Q: An arginine in a loop is the only positively charged residue at this site on the FaeA-like protein from Enterobacterales. What else does an antibody Fv meet there, starting from these sequences?

Target: MRDDNISNKIINTMISNQADRFALRTRIIADNVGITIHQARYYLEKLRKNNIVERTTKGRGRKITWLLNN

Starting Fv: VH: EVQLVESGPALVKPTQTLTLTCSFSGFSLDTNLVAISWIRQPPGKALEWLALILTYYTYLYITYSSSLKTRLTISKDTSKSQVVLTMTNMDPVDTATYYCARSDSRRGGSGGGFDLWGRGTLVTVSS VL: QPVLTQPPSASGTPGQRVTISCSGSSSNIGWGDVSWYQQVPGTAPKLLIYGNSNRPSGVPDRFSGSKSATSASLAISGLQSEDEADYYCAAWDRSVNIHLVFGGGTKLTVL

Computed backbone of the complex, before any changes:
Amino acid sequence: MRDDNISNKIINTMISNQADRFALRTRIIADNVGITIHQARYYLEKLRKNNIVERTTKGRGRKITWLLNN
Amino acid sequence: EVQLVESGPALVKPTQTLTLTCSFSGFSLDTNLVAISWIRQPPGKALEWLALILTYYTYLYITYSSSLKTRLTISKDTSKSQVVLTMTNMDPVDTATYYCARSDSRRGGSGGGFDLWGRGTLVTVSS
Amino acid sequence: QPVLTQPPSASGTPGQRVTISCSGSSSNIGWGDVSWYQQVPGTAPKLLIYGNSNRPSGVPDRFSGSKSATSASLAISGLQSEDEADYYCAAWDRSVNIHLVFGGGTKLTVL
């Protein structure tokens, strides 16, 4: 699957799940897009480096979550 | 001045494809999370949402009414400040006033509410 | 039948308080924000409430919105004759593909 397709699906999933307001776990994004957690983390980090998404942490255990920039 | 104006045919025959254009001014659809939706209202009946289009950076996001999605296509032309809706296989039950409306999900926006509406355009589907 | 249920009509006299209910489910009102629209017959709808309880600039503070669990409510205090209109609630629904749903509308009559 080409990088453009996966990144587009990630962004579409994030918009659909209101990730402009509600941070999403990497696992949720991976499951909705139909990719592995490893793939999801790889593309989300690329998007983060380009300032398209933000990485945050949530709760005890400090799980990595993601937000759309607003 | 910020506005939306719907345009398209007033009369369409059954089975034909409807094409509606929403022309907007006073804002940019390239602004992240600013969206255009199409909403229709049959005479004397409730509002029905049809489709939404927005841009987020270089990404295009589109979603459709679940019951009508096989008949709908929404697109935009940023250079013309227009959003276009097509709806295939029109039927007399599709007779309605068709609106385009803007929403803004950014912080300080309208929380995804439709804060700007066109005046609507009546489309009659009749033999 | 609309996914969001509103009473088809409501009425009140000037000065009274009227409420309009909007019943949904966990996939719409229970998940996302509610908006309300006022429509004077023959005109386009106007945004009245967004984000469950926020008023846009120009909407009087006698209009208020709230939600609890899977239901939302619009309240109009100090009812005036110009409030006679149709009122619609709306929310995003995620039960199938993400899509917006409107209530069936409530015709408010000012007696």

A: It meets helices bearing isoleucines, serines and asparagines, flanked by largely polar loops. All structures and binding verdicts here come from computation, not experiment. H: marks the heavy chain, L: the light chain, and unprefixed residues belong to the target. Numbering is sequential along each chain.

In the starting model, CDR-H2 lays H:Tyr56, H:Tyr57, H:Tyr59 and H:Tyr61 across the region around Ile11, Ile15 and Ile52, while the light chain reaches from Ser16 to Arg21. Each mutant is made from the best design so far, the parent sequence, and compared with it.

Q: What does H:Tyr59Phe do?

A: It is predicted to be strongly deleterious. The tyrosine rests against Ser7, Asn8, Ile11, Leu47 and Ile52, a mixed polar and hydrophobic surface. Phenylalanine lacks only the hydroxyl, yet the mutant has no reliable placement on the target. A polar tip may matter here, although the tyrosine shows no hydrogen bond to the target that would explain this.

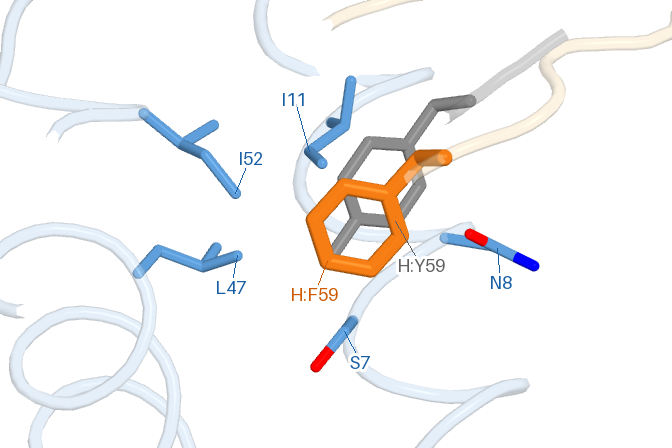
H:Tyr59Phe is shown with Ser7, Asn8, Ile11, Leu47 and Ile52, with the old side chain gray, the new one orange and the target's residues blue. These views use one predicted model apiece and draw its polar contacts as dashes; only those that persist from model to model count as bonds in the text.

Q: And H:Tyr59His, at the same position?

A: This is expected to hurt, though less severely. Histidine still touches Asn8 and Ile11 and adds hydrogen bonds to Asn8 and Asn12, but it loses Ser7, Leu47 and Ile52. Both results suggest that the position needs reach and polarity together, which tyrosine supplies, so tyrosine stays.

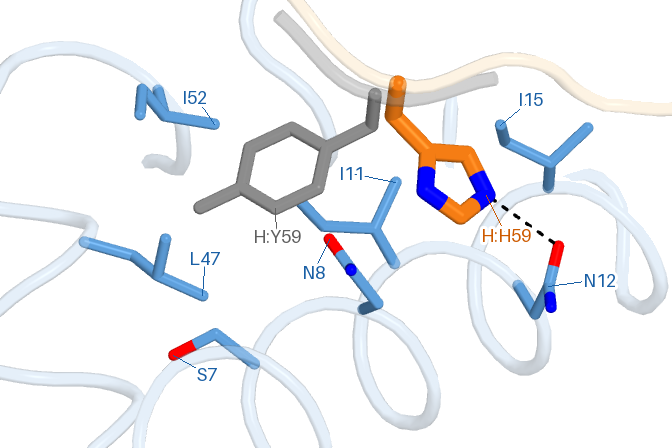
H:Tyr59His is shown with Ser7, Asn8, Ile11, Asn12, Ile15, Leu47 and Ile52.

Q: How does H:Arg107Glu fare in CDR-H3?

A: It is expected to hurt badly. The arginine only grazes Asn70, yet with glutamate no dependable complex emerges. So light a contact does not explain the loss. Reversing the charge might disturb the loop or repel nearby acidic groups.

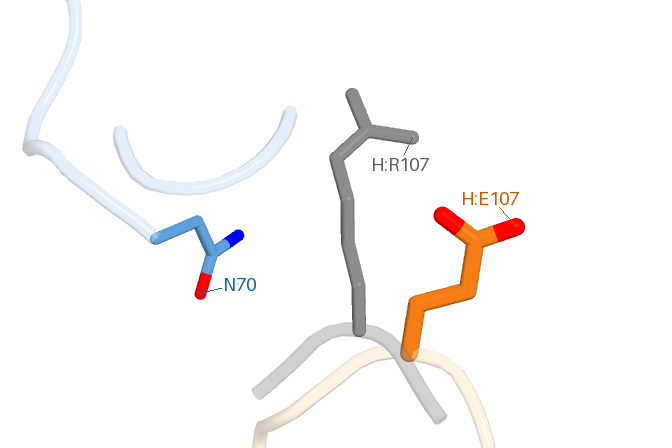
H:Arg107Glu is shown near Asn70, with the mutant laid onto the parent's pose.

Q: What about H:Ser110Thr, in the same loop?

A: That change is predicted to be beneficial, and it enters the parent sequence. Neither serine nor threonine makes lasting contact with the target, but H:Leu33 in CDR-H1 now touches Asp20. The branched threonine may restrict CDR-H3 and subtly shift its neighbors, so any benefit is probably indirect.

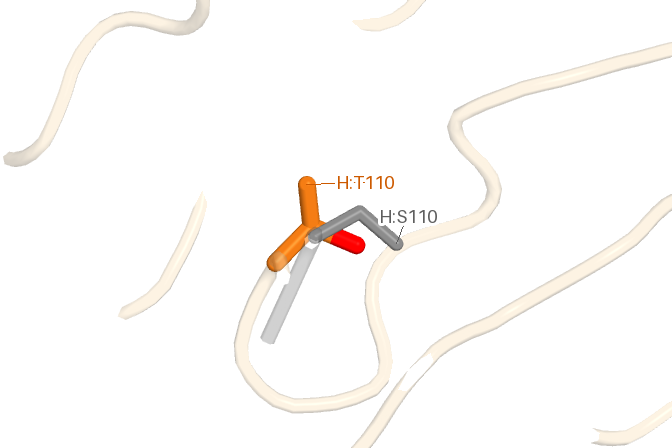
H:Ser110Thr is shown with no target residue close enough to draw.

Q: What happens with L:Gly32Asp?

A: A strongly deleterious effect is predicted. This CDR-L1 glycine just brushes Gln18, and the aspartate mutant finds no convincing fit. Glycine permits tight spaces and backbone shapes that other residues resist, which may count for more than an extra acid near Arg21.

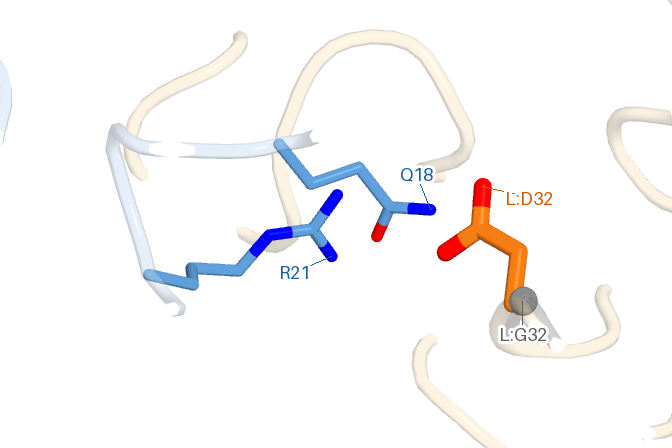
L:Gly32Asp is shown with Gln18 and Arg21, with the mutant laid onto the parent's pose.

Q: Back in CDR-H2, what comes of H:Tyr56Ile?

A: It is expected to hurt a great deal. The tyrosine nestles among Ile11, Ile52 and Leu68 and hydrogen-bonds to the backbone of Ile52 and Asn69. With isoleucine, the binding mode becomes uncertain. Hydrophobicity alone seems insufficient, since this shorter side chain has neither a flat ring nor a hydroxyl.

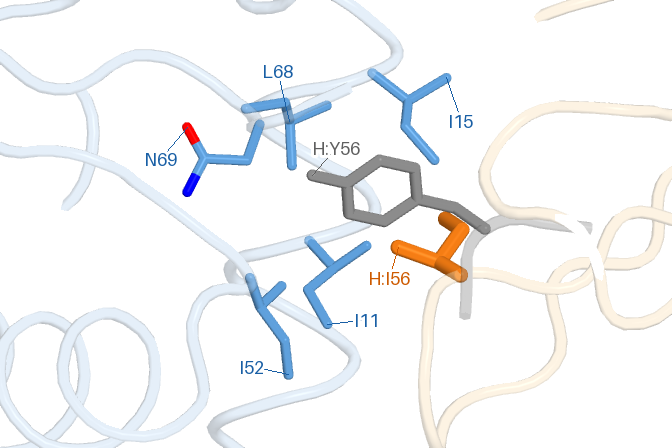
H:Tyr56Ile is shown with Ile11, Ile15, Ile52, Leu68 and Asn69.

Q: And with H:Tyr56Lys?

A: Lysine is also predicted to be strongly deleterious, again leaving no reliable complex. It has length and can donate hydrogen bonds, but it is flexible and brings a charge among hydrophobic side chains. Both substitutions point to a need for ring packing combined with a well-placed polar group.

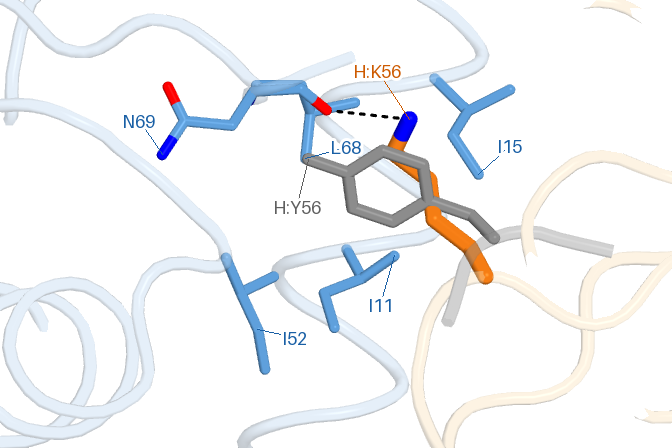
H:Tyr56Lys is shown with Ile11, Ile15, Ile52, Leu68 and Asn69.

Q: How does H:Tyr61Thr compare with the parent sequence?

A: It is expected to hurt substantially. Tyrosine lies along the helix over Asn12, Ile15 and Ser16, hydrogen-bonding to Ser16. Threonine keeps Ile15 and forms a hydrogen bond to Asn12, but no longer reaches Ser16. Elsewhere, H:Tyr57 gains a hydrogen bond to Asn69 and L:Trp31 touches Asn17. These additions apparently cannot replace the ring's broad coverage.

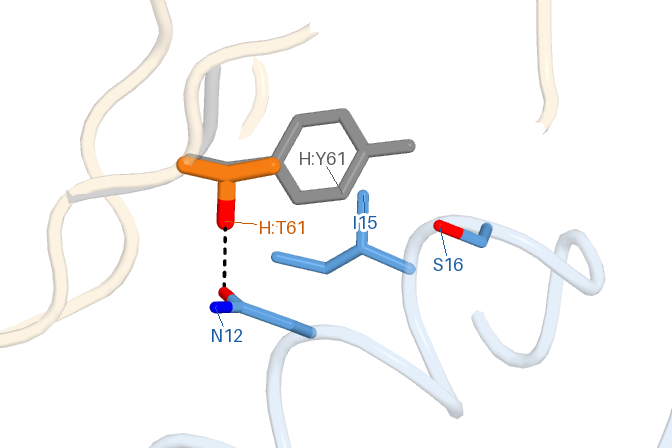
H:Tyr61Thr is shown with Asn12, Ile15 and Ser16.

Q: What is the outcome for H:Tyr56Glu/H:Gly111Trp/L:Trp31Thr?

A: The combination is predicted to be highly deleterious, with no trustworthy placement. It puts an acid into the hydrophobic surroundings of H:Tyr56, adds bulk at a CDR-H3 glycine that has no stable target contact, and removes the CDR-L1 ring that rests on Gln18. Losing H:Tyr56 could be enough, but the effects cannot be separated.

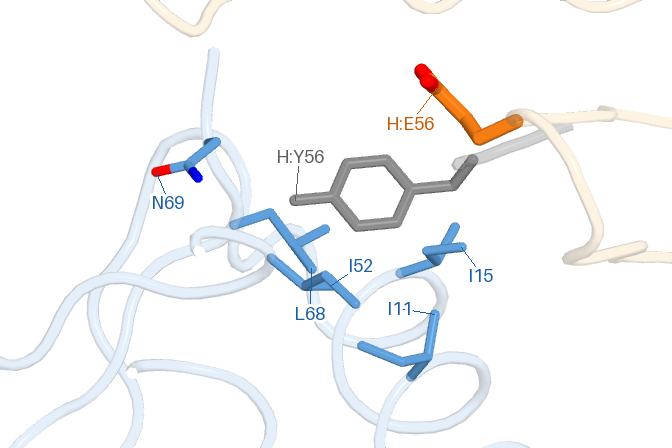
H:Tyr56Glu is shown with Ile11, Ile15, Ile52, Leu68 and Asn69, with the mutant laid onto the parent's pose.

Q: And L:Arg94Asn/L:Ile98Pro/L:His99Gln, all in CDR-L3?

A: Together they are expected to help, and all three join the parent sequence. Proline sits against Ser16 as isoleucine does, while the other two positions make no persistent target contact before or after. The contacts therefore leave the gain unexplained. Proline may stiffen the loop, or removing a positive charge may be useful, but no single change can take the credit.

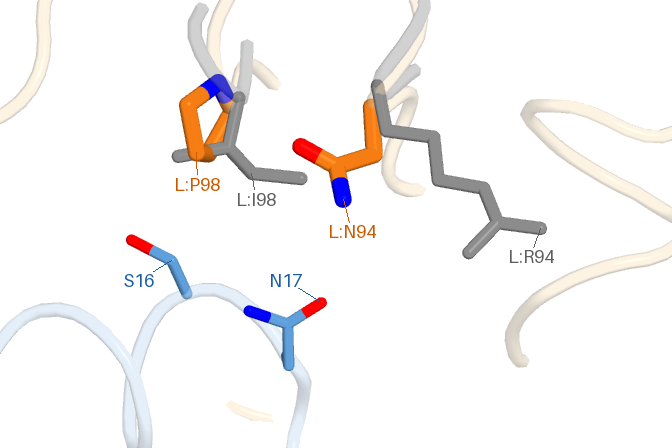
L:Ile98Pro and L:Arg94Asn are shown with Ser16 and Asn17.

Q: What does H:Leu33Trp do in CDR-H1?

A: It is predicted to be beneficial and is carried forward. Leucine touches Ile15 and Asp20. Tryptophan keeps both, extends to Leu68 and hydrogen-bonds to the backbone of Asn69, while H:Tyr57 also gains a hydrogen bond to Asn69. The larger ring seems to span the gap between the helix and the target's C-terminal loop, offering both a hydrophobic face and an NH donor.

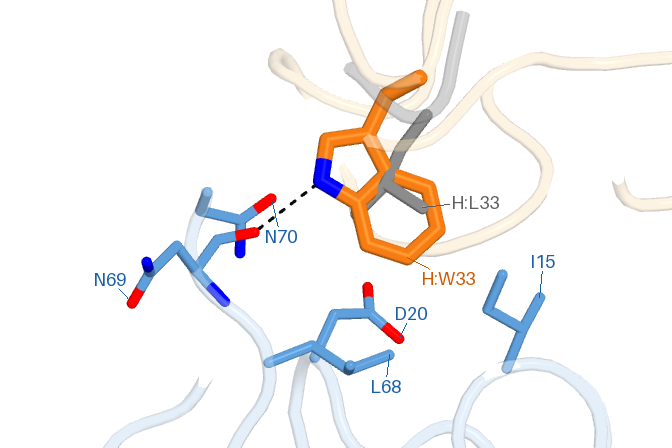
H:Leu33Trp is shown with Ile15, Asp20, Leu68, Asn69 and Asn70.

Q: How about H:Tyr56Gln/H:Tyr57Ile/L:Gly32Thr?

A: This mutant is expected to hurt severely, and its position on the target is unresolved. Besides H:Tyr56, it removes H:Tyr57, which leans on Ile52 and hydrogen-bonds to Asn69 and the backbone of Asn51. It also replaces the glycine beside Gln18. Since other changes at H:Tyr56 and L:Gly32 are damaging alone, this says little about H:Tyr57 itself.

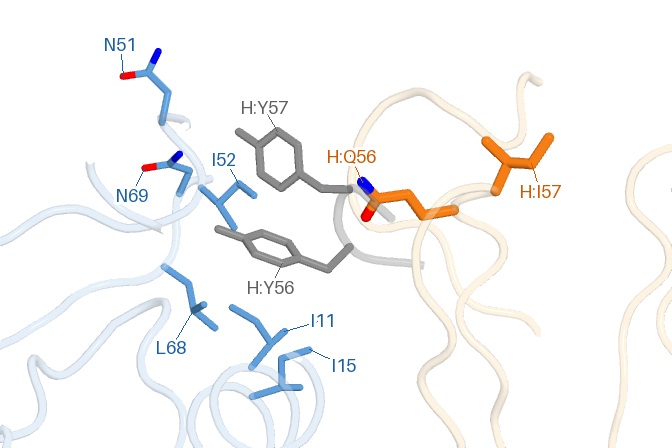
H:Tyr56Gln and H:Tyr57Ile are shown with Ile11, Ile15, Asn51, Ile52, Leu68 and Asn69, with the mutant laid onto the parent's pose.

Q: What follows from H:Leu54Thr/H:Tyr56Ala/H:Tyr61Thr?

A: The set is predicted to be strongly deleterious and yields no credible complex. H:Leu54 only skims Ile15, but the two tyrosines cover much of the surface from Ile52 to Ser16. Small side chains probably leave that surface uncovered, consistent with the single changes at those two positions.

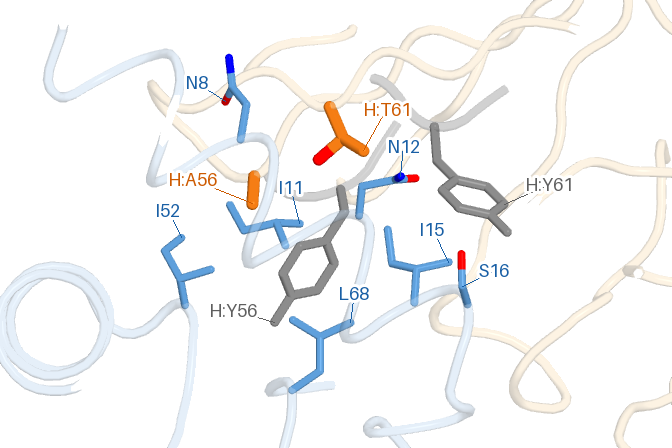
H:Tyr56Ala and H:Tyr61Thr are shown with Asn8, Ile11, Asn12, Ile15, Ser16, Ile52 and Leu68.

Q: What is the effect of L:Asp33Thr?

A: It is predicted to be neutral, and the parent sequence keeps aspartate. This CDR-L1 residue forms a salt bridge with Arg21, whereas threonine makes only glancing contact. The ion pair seems to add little, perhaps because water solvates both charges nearly as well when they are apart.

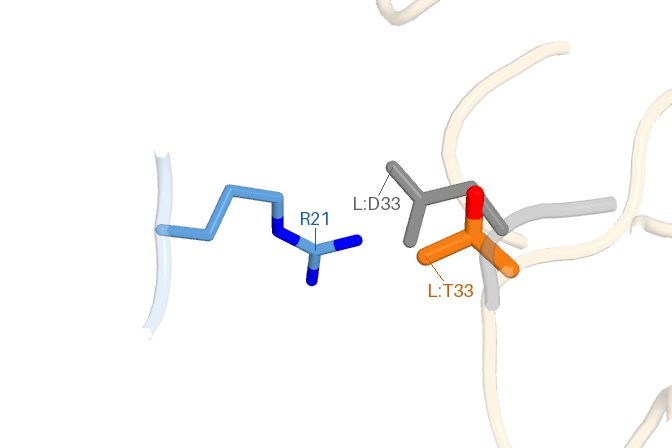
L:Asp33Thr is shown with Arg21.

Q: And H:Tyr56Trp/H:Tyr61Ile/H:Ser105Ile?

A: These are expected to hurt considerably, leaving no well-defined binding mode. Tryptophan is aromatic, but it is wider than H:Tyr56 and places its donor differently. Isoleucine cannot reproduce the hydrogen bond from H:Tyr61 to Ser16, and H:Ser105 in CDR-H3, which only brushes Asn70, gives way to a bulkier residue. Which change matters most is unclear.

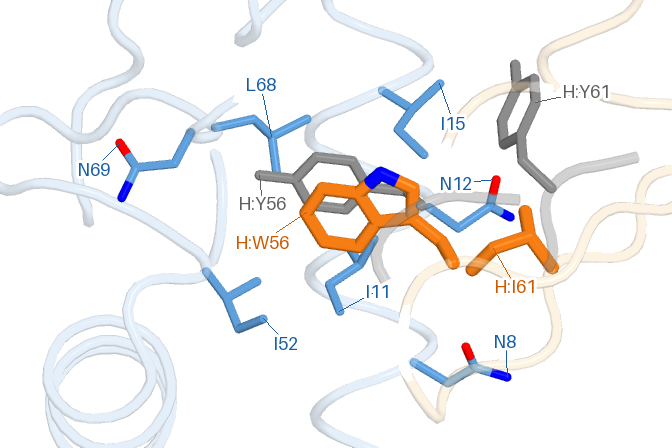
H:Tyr56Trp and H:Tyr61Ile are shown with Asn8, Ile11, Asn12, Ile15, Ile52, Leu68 and Asn69.

Q: How does H:Leu60Glu turn out?

A: A neutral effect is predicted, so leucine remains. This CDR-H2 position hydrogen-bonds to Asn12 through its own backbone, and glutamate preserves that bond. Neither side chain engages the target, which probably explains why such different chemistry is tolerated.

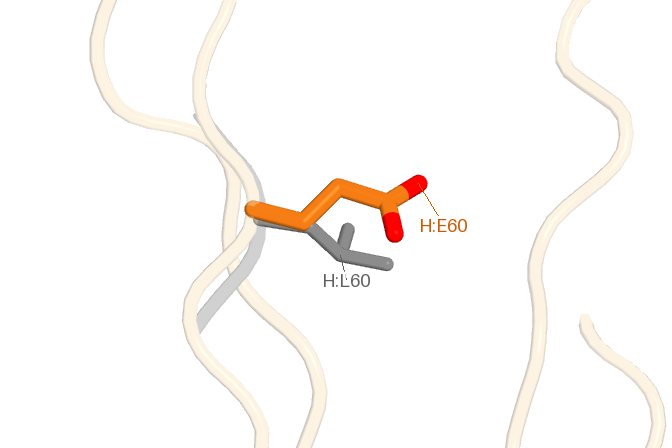
H:Leu60Glu is shown with no target residue close enough to draw.

Q: What about H:Tyr57Trp/H:Leu60His/H:Tyr61Arg?

A: This combination is predicted to be highly deleterious, with no dependable fit. Tryptophan may disrupt the hydrogen bonds from H:Tyr57 to Asn51 and Asn69, and arginine replaces the ring over Asn12, Ile15 and Ser16 with a flexible, charged chain. Histidine could in principle keep the backbone bond to Asn12, so the tyrosine changes are the likelier causes, though none is isolated.

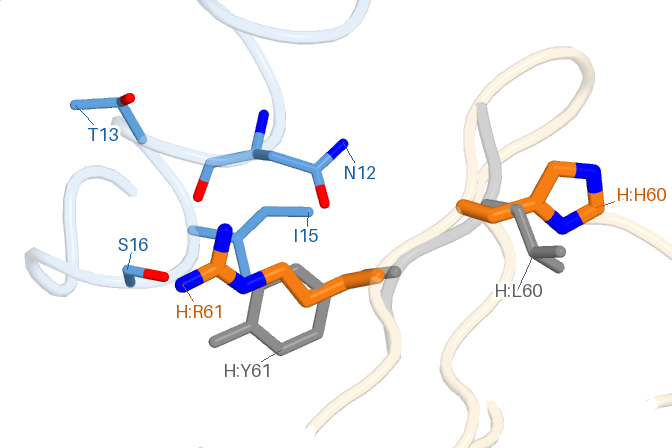
H:Tyr61Arg and H:Leu60His are shown with Asn12, Thr13, Ile15 and Ser16, with the mutant laid onto the parent's pose.

Q: Which design is best overall?

A: It is the one carrying H:Leu33Trp/H:Ser110Thr/L:Arg94Asn/L:Ile98Pro/L:His99Gln. It is predicted to bind far better than the starting Fv, and its interface is modelled with confidence.

Final Fv: VH: EVQLVESGPALVKPTQTLTLTCSFSGFSLDTNWVAISWIRQPPGKALEWLALILTYYTYLYITYSSSLKTRLTISKDTSKSQVVLTMTNMDPVDTATYYCARSDSRRGGTGGGFDLWGRGTLVTVSS VL: QPVLTQPPSASGTPGQRVTISCSGSSSNIGWGDVSWYQQVPGTAPKLLIYGNSNRPSGVPDRFSGSKSATSASLAISGLQSEDEADYYCAAWDNSVNPQLVFGGGTKLTVL

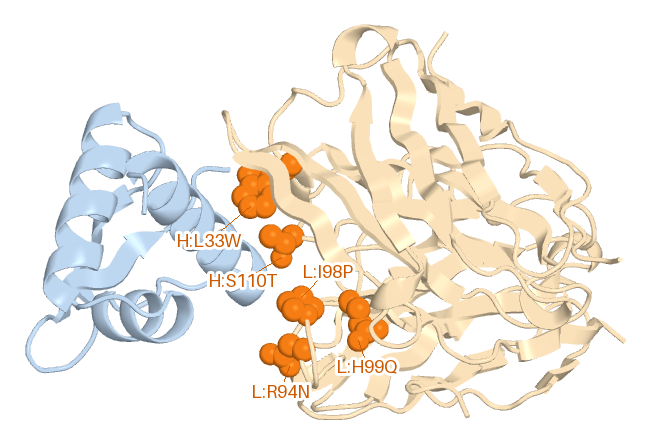
The whole final complex is shown with the target pale blue, the binder pale orange and the side chains that differ from the start as orange spheres.

Q: What does this target want from a binder?

A: The predictions favor aromatic rings with polar groups, covering Ile11, Ile15, Leu47, Ile52 and Leu68 while meeting the polar atoms around them. That means tyrosine at H:56 for packing and backbone hydrogen bonds, at H:59 for reach and polarity, and at H:61 to lie along the helix to Ser16. Tryptophan at H:33 links Ile15 to Leu68 and Asn69. H:Tyr57 and L:Trp31 extend the interface, though neither is changed alone.

Around this core, the predictions favor threonine at H:110 and the CDR-L3 changes as a group. They leave some freedom at H:60 and L:33, where the salt bridge to Arg21 appears dispensable. They argue against replacing the central tyrosines with small, aliphatic or charged residues, dropping the hydroxyl of H:Tyr59, or putting an acid in place of H:Arg107 or L:Gly32, however little those two touch the target.